# Nanobody variants against sporulation protein YqfC

The target is sporulation protein YqfC from Eubacteriales.

Target sequence: MKKDMKDKKKEWVLGVMSSLEVPQETVLDIPIISFIGNREIAIENFISIVQYEEDIIRLNTTCGELAIEGKNLEAKSMDSEQIHIKGKIQSVSYGQKG

Starting nanobody, numbered sequentially along the chain: QVQLVESGGGLVQAGGSLRLSCAASGSISSNNYMGWYRQAPGKQRELVATINSLGQTYYADSVKGRFTISRDNAKNTVYLQMNSLKPEDTAVYYCRHLQFVDGPLHEYWGQGTQVTVSS

Backbone model:
Amino acid sequence: MKKDMKDKKKEWVLGVMSSLEVPQETVLDIPIISFIGNREIAIENFISIVQYEEDIIRLNTTCGELAIEGKNLEAKSMDSEQIHIKGKIQSVSYGQKG
Amino acid sequence: QVQLVESGGGLVQAGGSLRLSCAASGSISSNNYMGWYRQAPGKQRELVATINSLGQTYYADSVKGRFTISRDNAKNTVYLQMNSLKPEDTAVYYCRHLQFVDGPLHEYWGQGTQVTVSS
Repeated sequence: MKKDMKDKKKEWVLGVMSSLEVPQETVLDIPIISFIGNREIAIENFISIVQYEEDIIRLNTTCGELAIEGKNLEAKSMDSEQIHIKGKIQSVSYGQKG
Repeated sequence: QVQLVESGGGLVQAGGSLRLSCAASGSISSNNYMGWYRQAPGKQRELVATINSLGQTYYADSVKGRFTISRDNAKNTVYLQMNSLKPEDTAVYYCRHLQFVDGPLHEYWGQGTQVTVSS
């Protein structure tokens, strides 16, 4: 189930990016950010954790440093491809592309 | 399982310096994140400084320019050099270790080392 949903997300992203004439190898490396309301966020294709606090989590990505601000933030699960964060999400922002 | 041992705390006059150490042992992954936090009596624990496995650092505004975090990956040890100490820096200082493996994040805390800065 989770692997099937990941494959469907990839196909959708590749379809959108092809219509925008974006190179596919660049698309496959970029972060994919998914929300469930304001209580969960999943980030696929992140590089590393820069900062991990209950009010801010910062991640390195190919699109720059992703800052997730909120309250009671906690990484629910993590693997080599994604991190799944729970809590009250107040803002998500990018820094400059690294 | 990771164990953390803090050292280097003590009593120091205002304007002085201390160097804290946190040695990590056990099953340590190469992709980890360590930091120093402090808690003064009657206050919530607060961030002081963090460092990841790539050497990227972050500092609380209250310690920028005075404190320096560093690490020795061969010894799995993190250091906090504290200069120009103020009475407001008085707290128990805790070492924190996060490591990234498939599945849940693993978080470990040390037992703390007391830092007391007299005026």

All structures and binding effects here are computed, not measured, and may be mistaken.

## Tyr33Arg

The starting nanobody is the first template, the design to beat. It has no reliable placement on the target, so its CDR1 residue Tyr33 has no assignable partners. Predicted annotation for Tyr33Arg: affinity-reducing. The variant cannot be placed either, and no contact explains the cost of the positive charge.

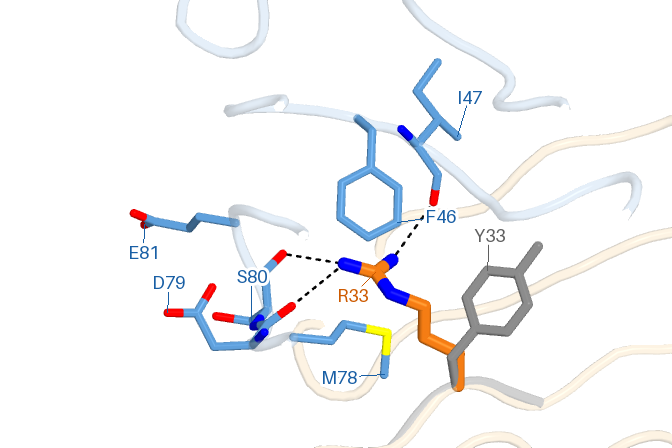
Tyr33Arg near target Phe46, Ile47 and Met78, with the old binder overlaid on the new pose, the old side chain gray, the new one orange and target residues blue. Throughout, dashed lines are the polar contacts of just the one model drawn; the text follows the consensus of the predictions, so the two can differ.

## Phe100Tyr

This replacement adds a hydroxyl to a CDR3 ring whose contacts are unknown. Relative to the template, Phe100Tyr seems to leave predicted complex formation unaffected. The pose stays uncertain, and the template keeps phenylalanine.

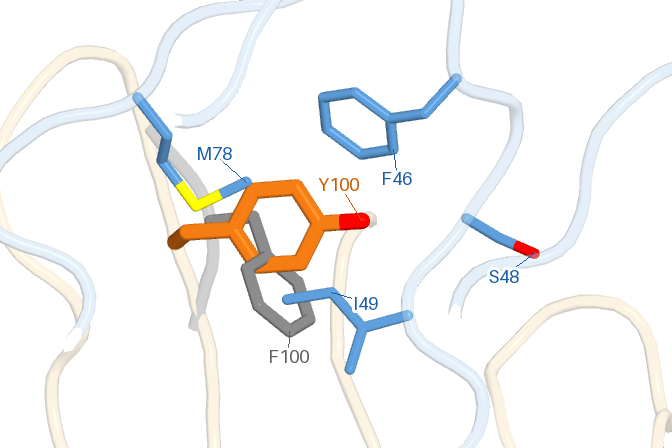
Phe100Tyr with target Phe46, Ser48, Ile49 and Met78.

## Gly103Val

Gly103, also in CDR3 and without known partners, becomes a branched hydrophobic residue. The variant's affinity is estimated to be close to the template's. With neither design reliably docked, this says little about the room available here. Glycine stays.

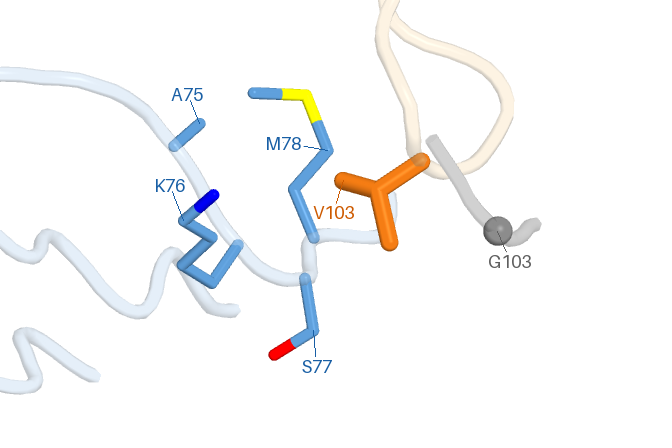
Gly103Val beside target Ala75 to Met78, with the old binder overlaid on the new pose.

## Leu54Asp/Arg96Lys

CDR2 gains an acid at Leu54, while Arg96 in CDR3 becomes a different base. Neither original residue has established contacts. With both replacements included, the binder is expected to track the template closely. No dependable interface emerges, and neither is kept.

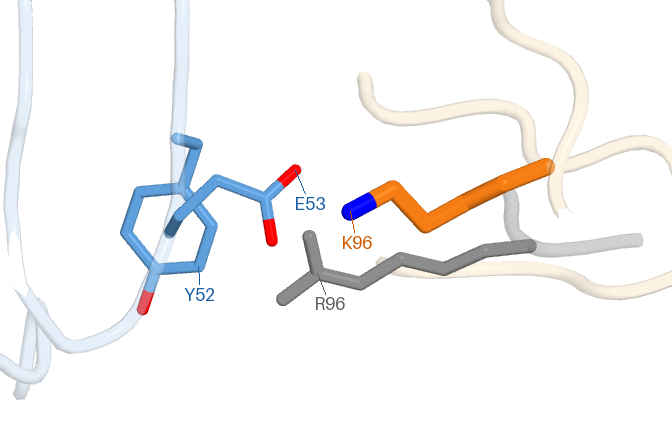
Arg96Lys with target Tyr52 and Glu53.

## Asn52His/Tyr58Gln

Two CDR2 residues with undetermined partners change together, one gaining a ring and one losing it. Were the binder to take on Asn52His/Tyr58Gln, the predicted result would be a loss of binding. The pose remains unresolved, and the loss cannot be assigned to either replacement.

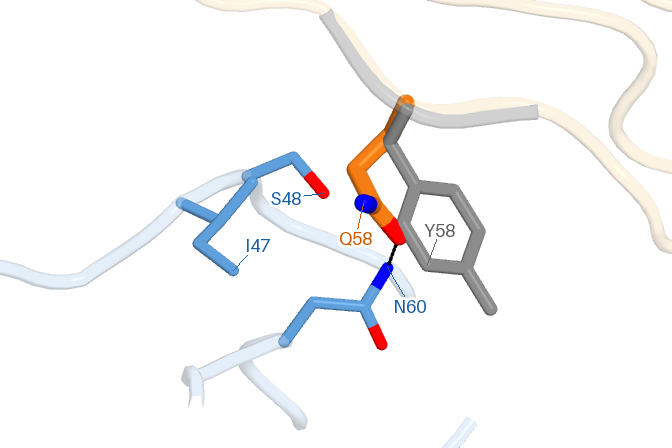
Tyr58Gln near target Ile47, Ser48 and Asn60, with the old binder overlaid on the new pose.

## Leu54Gly/Arg96Pro

Binder Leu54 and Arg96, still without defined contacts, become glycine and proline. Predicted annotation for the pair: affinity-reducing. There is again no trustworthy pose. Proline removes a charge and a backbone hydrogen-bond donor, while glycine loosens CDR2, and either could be responsible.

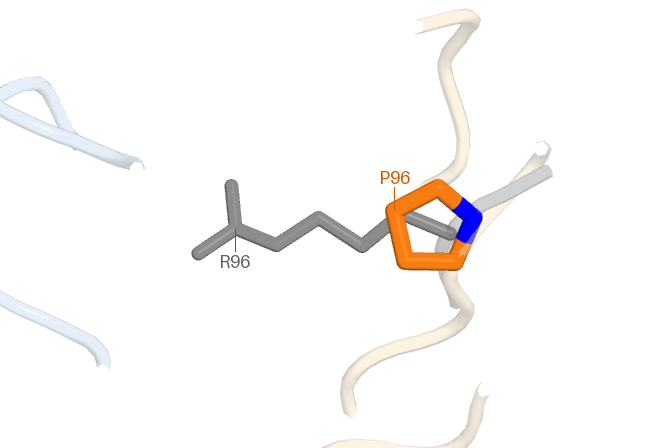
Arg96Pro, with the old binder overlaid on the new pose and no target residue close enough to draw.

## Tyr58Trp

The binder's Tyr58, whose partners are unknown, takes a larger ring. Relative to the template, Tyr58Trp seems to disfavor modelled complex formation. Extra bulk or the missing hydroxyl might matter, but the placement is too uncertain to tell.

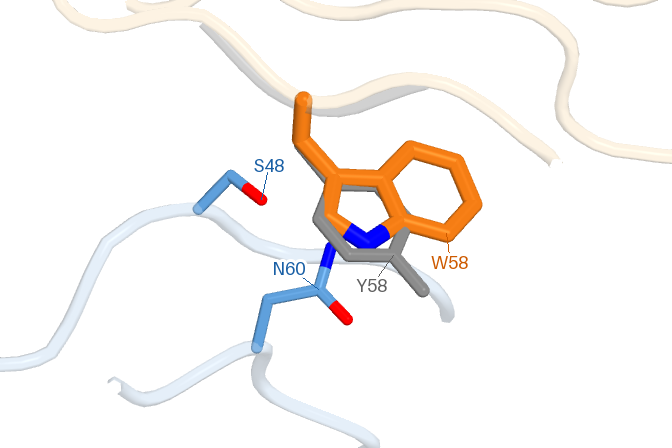
Tyr58Trp near target Ser48 and Asn60, with the old binder overlaid on the new pose.

## Gln56Tyr

Gln56 in CDR2, with no contacts yet assigned, trades its flexible amide for an aromatic ring. The variant's affinity is estimated to be lower than the template's. It also lacks a credible pose, which leaves the cause open.

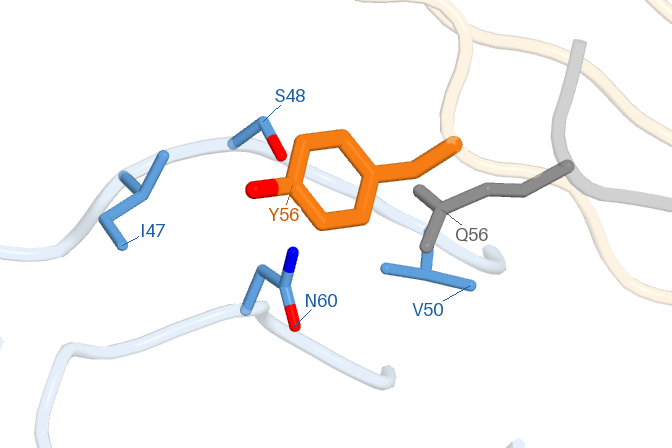
Gln56Tyr with target Ile47, Ser48, Val50 and Asn60.

## Gly103Pro

Binder Gly103, still without known partners, becomes the most constrained residue. As long as Gly103Pro is included, the binder is expected to underperform the template. No contacts can be read. Since valine is tolerated, proline's fixed backbone angle or missing amide hydrogen may matter more than its size.

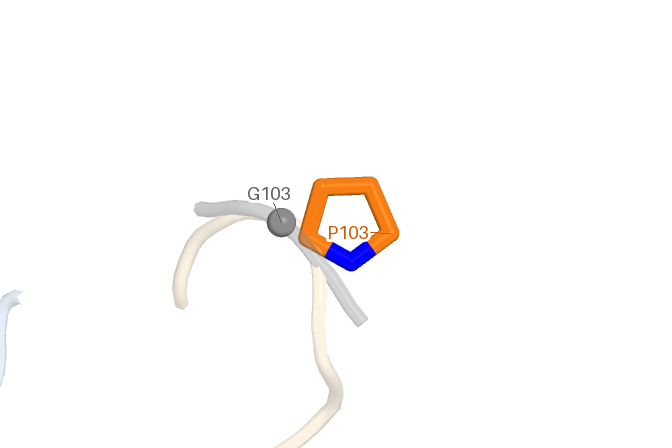
Gly103Pro, with the old binder overlaid on the new pose and no target residue within drawing range.

## Tyr33Leu

Tyr33 in CDR1, unplaced in the template, becomes a smaller aliphatic residue. Were the binder to take on Tyr33Leu, the predicted result would be a large improvement in binding. A well-defined pose appears, with Leu33 resting against Val50 and Gln51 on a target strand. A compact nonpolar side chain probably fits this surface where the bulkier tyrosine and the long, charged arginine do not. This variant becomes the template.

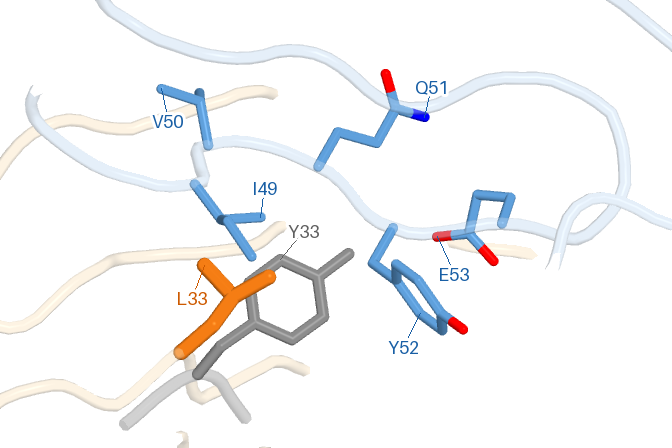
Tyr33Leu with the target stretch from Ile49 to Glu53.

## Gln56Asp

In the new template, binder Gln56 hydrogen-bonds to target Ser48 and lies against target Asn60. Predicted annotation for Gln56Asp: affinity-enhancing. Asp56 hydrogen-bonds to both residues and also touches target Val50. The short carboxylate seems well placed to accept bonds from the serine hydroxyl and asparagine amide, a role that would suit the earlier tyrosine poorly. Asp56 joins the template.

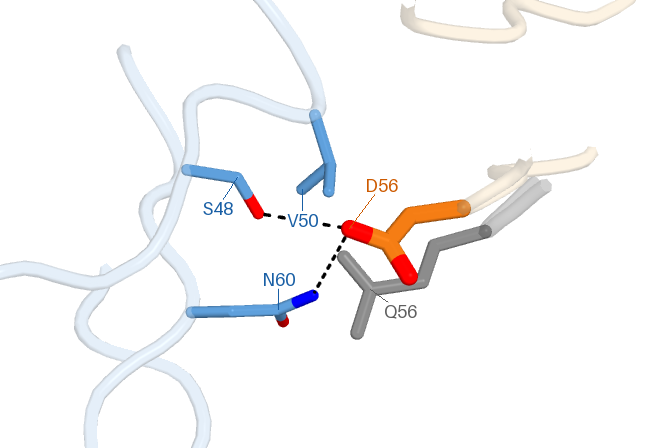
Gln56Asp with target Ser48, Val50 and Asn60.

## Asp102Gly/Leu105Pro

In CDR3, Asp102 has no persistent target contact, and Leu105 leans on target Tyr52. Relative to the template, Asp102Gly/Leu105Pro seems to favor modelled complex formation.

Gly102 forms a main-chain hydrogen bond with the backbone of target Met78, and Pro105 retains the Tyr52 contact. Elsewhere, binder Pro104 meets target Lys76, and binder Tyr58 meets target Val50 and Glu65. Proline may stiffen the loop in a useful shape, or glycine may let it approach the strand, but this variant cannot separate the two. Both are carried forward.

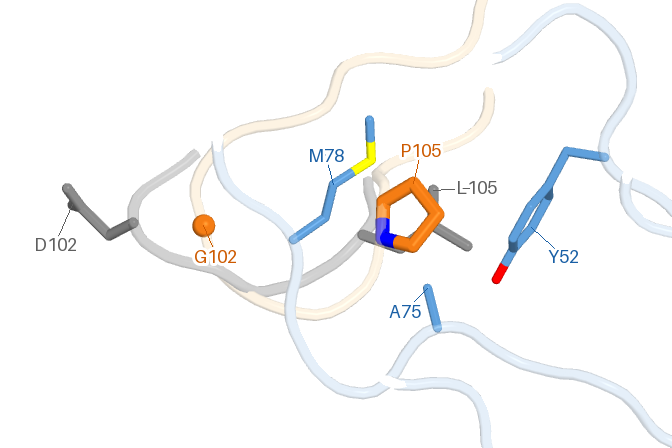
Leu105Pro and Asp102Gly with target Tyr52, Ala75 and Met78.

## Gln99Gly/Phe100Tyr

Gln99 in CDR3 makes no lasting contact, while its neighbor Phe100 sits against target Ile49 and Met78. The Gln99Gly/Phe100Tyr variant's affinity is estimated to be higher than the template's.

Gly99 stays clear of the target, and Tyr100 keeps the hydrophobic contacts while reaching target Asp79. Binder Gly103 gains a backbone hydrogen bond to target Met78 and Pro105 touches target Ala75, although binder Tyr58 loses target Glu65. The loop appears to settle along the strand. Phe100Tyr alone was neutral in the undocked starting design, so the gain may need Gly99 or the established pose. Both replacements enter the template.

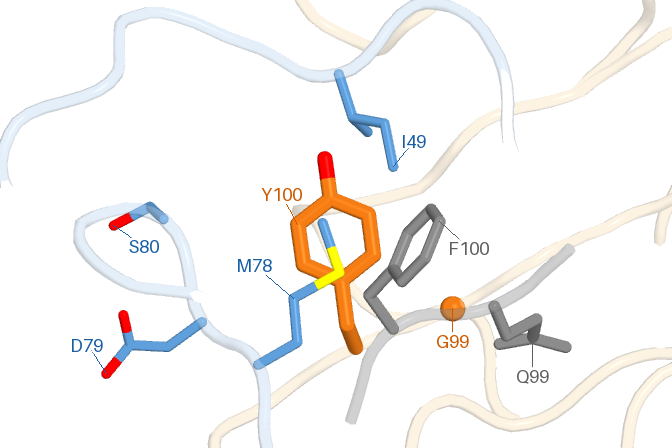
Phe100Tyr and Gln99Gly with target Ile49, Met78, Asp79 and Ser80.

## Leu98Phe/Gly103Glu

Leu98 in CDR3 contacts target Tyr52, and Gly103 bonds to the backbone of target Met78. With both replacements included, the binder is expected to underperform the template by a wide margin.

Phe98 touches target Tyr52 and Met78, and Pro105 also meets Met78. However, Glu103 holds no stable contact, and Tyr100 loses target Asp79. A side chain at 103 may disrupt the backbone pairing, or the larger ring at 98 may displace the loop. Neither is kept.

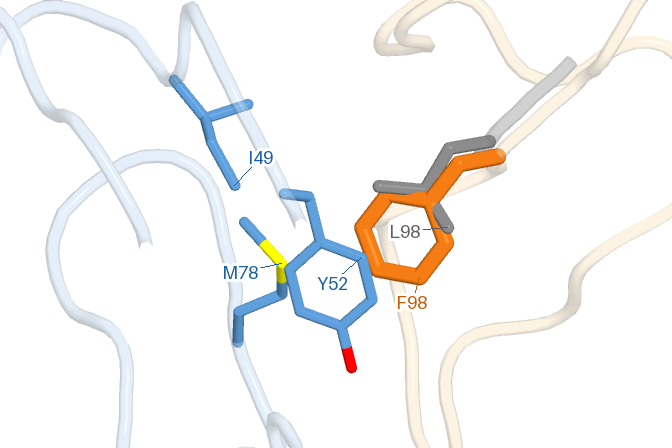
Leu98Phe with target Ile49, Tyr52 and Met78.

## Gly102Asp

This replacement restores the starting residue at binder position 102, where glycine bonds to the backbone of target Met78. Were the binder to take on Gly102Asp, the predicted result would be essentially no change in binding. Asp102 makes the same main-chain bond, so glycine is not needed for it in this template. That hints that Pro105 mattered more in the earlier pair, though the loop has changed since. The template keeps Gly102.

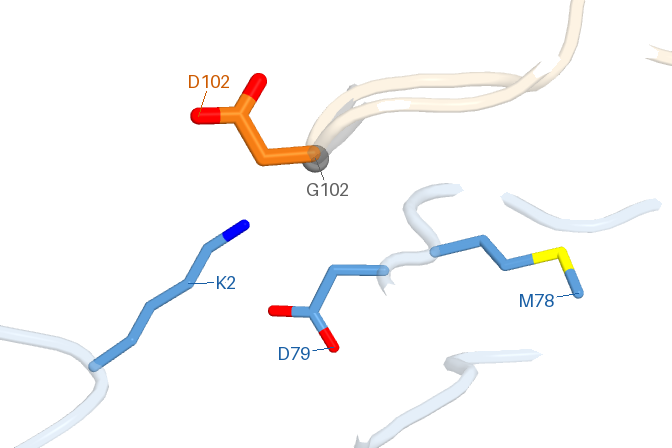
Gly102Asp with target Lys2, Met78 and Asp79.

## Asp56Gln/Gly103His

Binder Asp56 hydrogen-bonds to target Ser48 and Asn60, and Gly103 to the backbone of target Met78. Predicted annotation for Asp56Gln/Gly103His: strongly affinity-reducing.

Gln56 keeps the Ser48 bond but merely touches Asn60, undoing an earlier gain. His103 rests on target Ser77 and lacks the backbone bond. As in the Glu103 variant, Tyr100 loses target Asp79 and Pro105 meets target Met78. This shared pattern suggests that a large side chain at 103 shifts the docked loop, although both replacements may contribute to the loss. The template is unchanged.

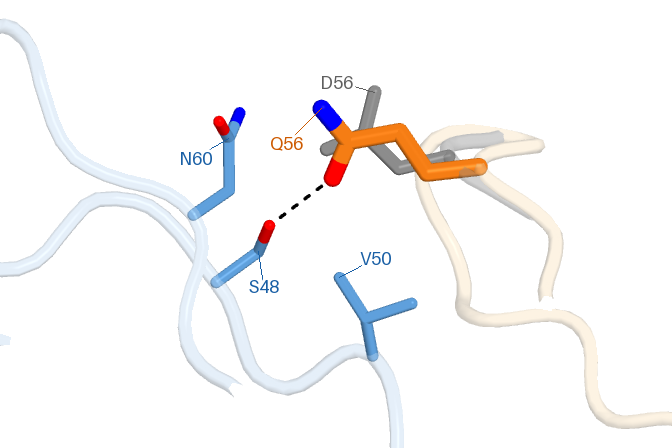
Asp56Gln with target Ser48, Val50 and Asn60.

## What YqfC wants from a binder

The best design carries Tyr33Leu/Gln56Asp/Gln99Gly/Phe100Tyr/Asp102Gly/Leu105Pro. It is predicted to bind far better than the start, with a confidently modelled interface.

Final sequence: QVQLVESGGGLVQAGGSLRLSCAASGSISSNNLMGWYRQAPGKQRELVATINSLGDTYYADSVKGRFTISRDNAKNTVYLQMNSLKPEDTAVYYCRHLGYVGGPPHEYWGQGTQVTVSS

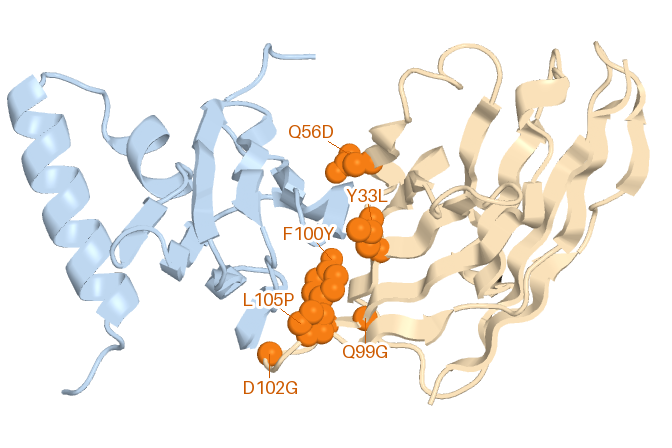
The final complex, with the target pale blue, the binder pale orange and side chains that differ from the start as orange spheres.

The predictions favor a compact hydrophobic residue at binder position 33, where leucine covers target Ile49, Val50 and Gln51. At 56 they favor a short hydrogen-bond acceptor, aspartate, facing target Ser48 and Asn60.

In CDR3 they favor a loop whose backbone at 102 and 103 pairs with target Met78, with glycine at 103 and either glycine or aspartate at 102. Aromatic Tyr100 lies over target Ile49, Met78 and Asp79, Leu98 against target Tyr52, and Pro105 against target Ala75. Gly99 and Pro105 may help shape the loop, though neither is tested alone.

Unchanged residues complete the modelled interface. Binder Arg96 forms a salt bridge with target Glu53 and bonds to the backbone of target Tyr52. In the framework, Tyr37 hydrogen-bonds to target Glu53 and Leu47 touches target Gln51. In CDR2, Thr50 bonds to the backbone of target Val50, and Asn52 to target Ser48 and the Ile49 backbone. Binder Tyr58 lies along target Val50 and Gln51 and hydrogen-bonds to target Arg58.

The predictions disfavor arginine or tyrosine at binder position 33 and glutamine at 56. Tyrosine at 56, tryptophan at 58 and proline at 103 also fare worse, though only in designs without a reliable pose. Large side chains at 103 look risky, with the caveat that both such variants carry a second replacement.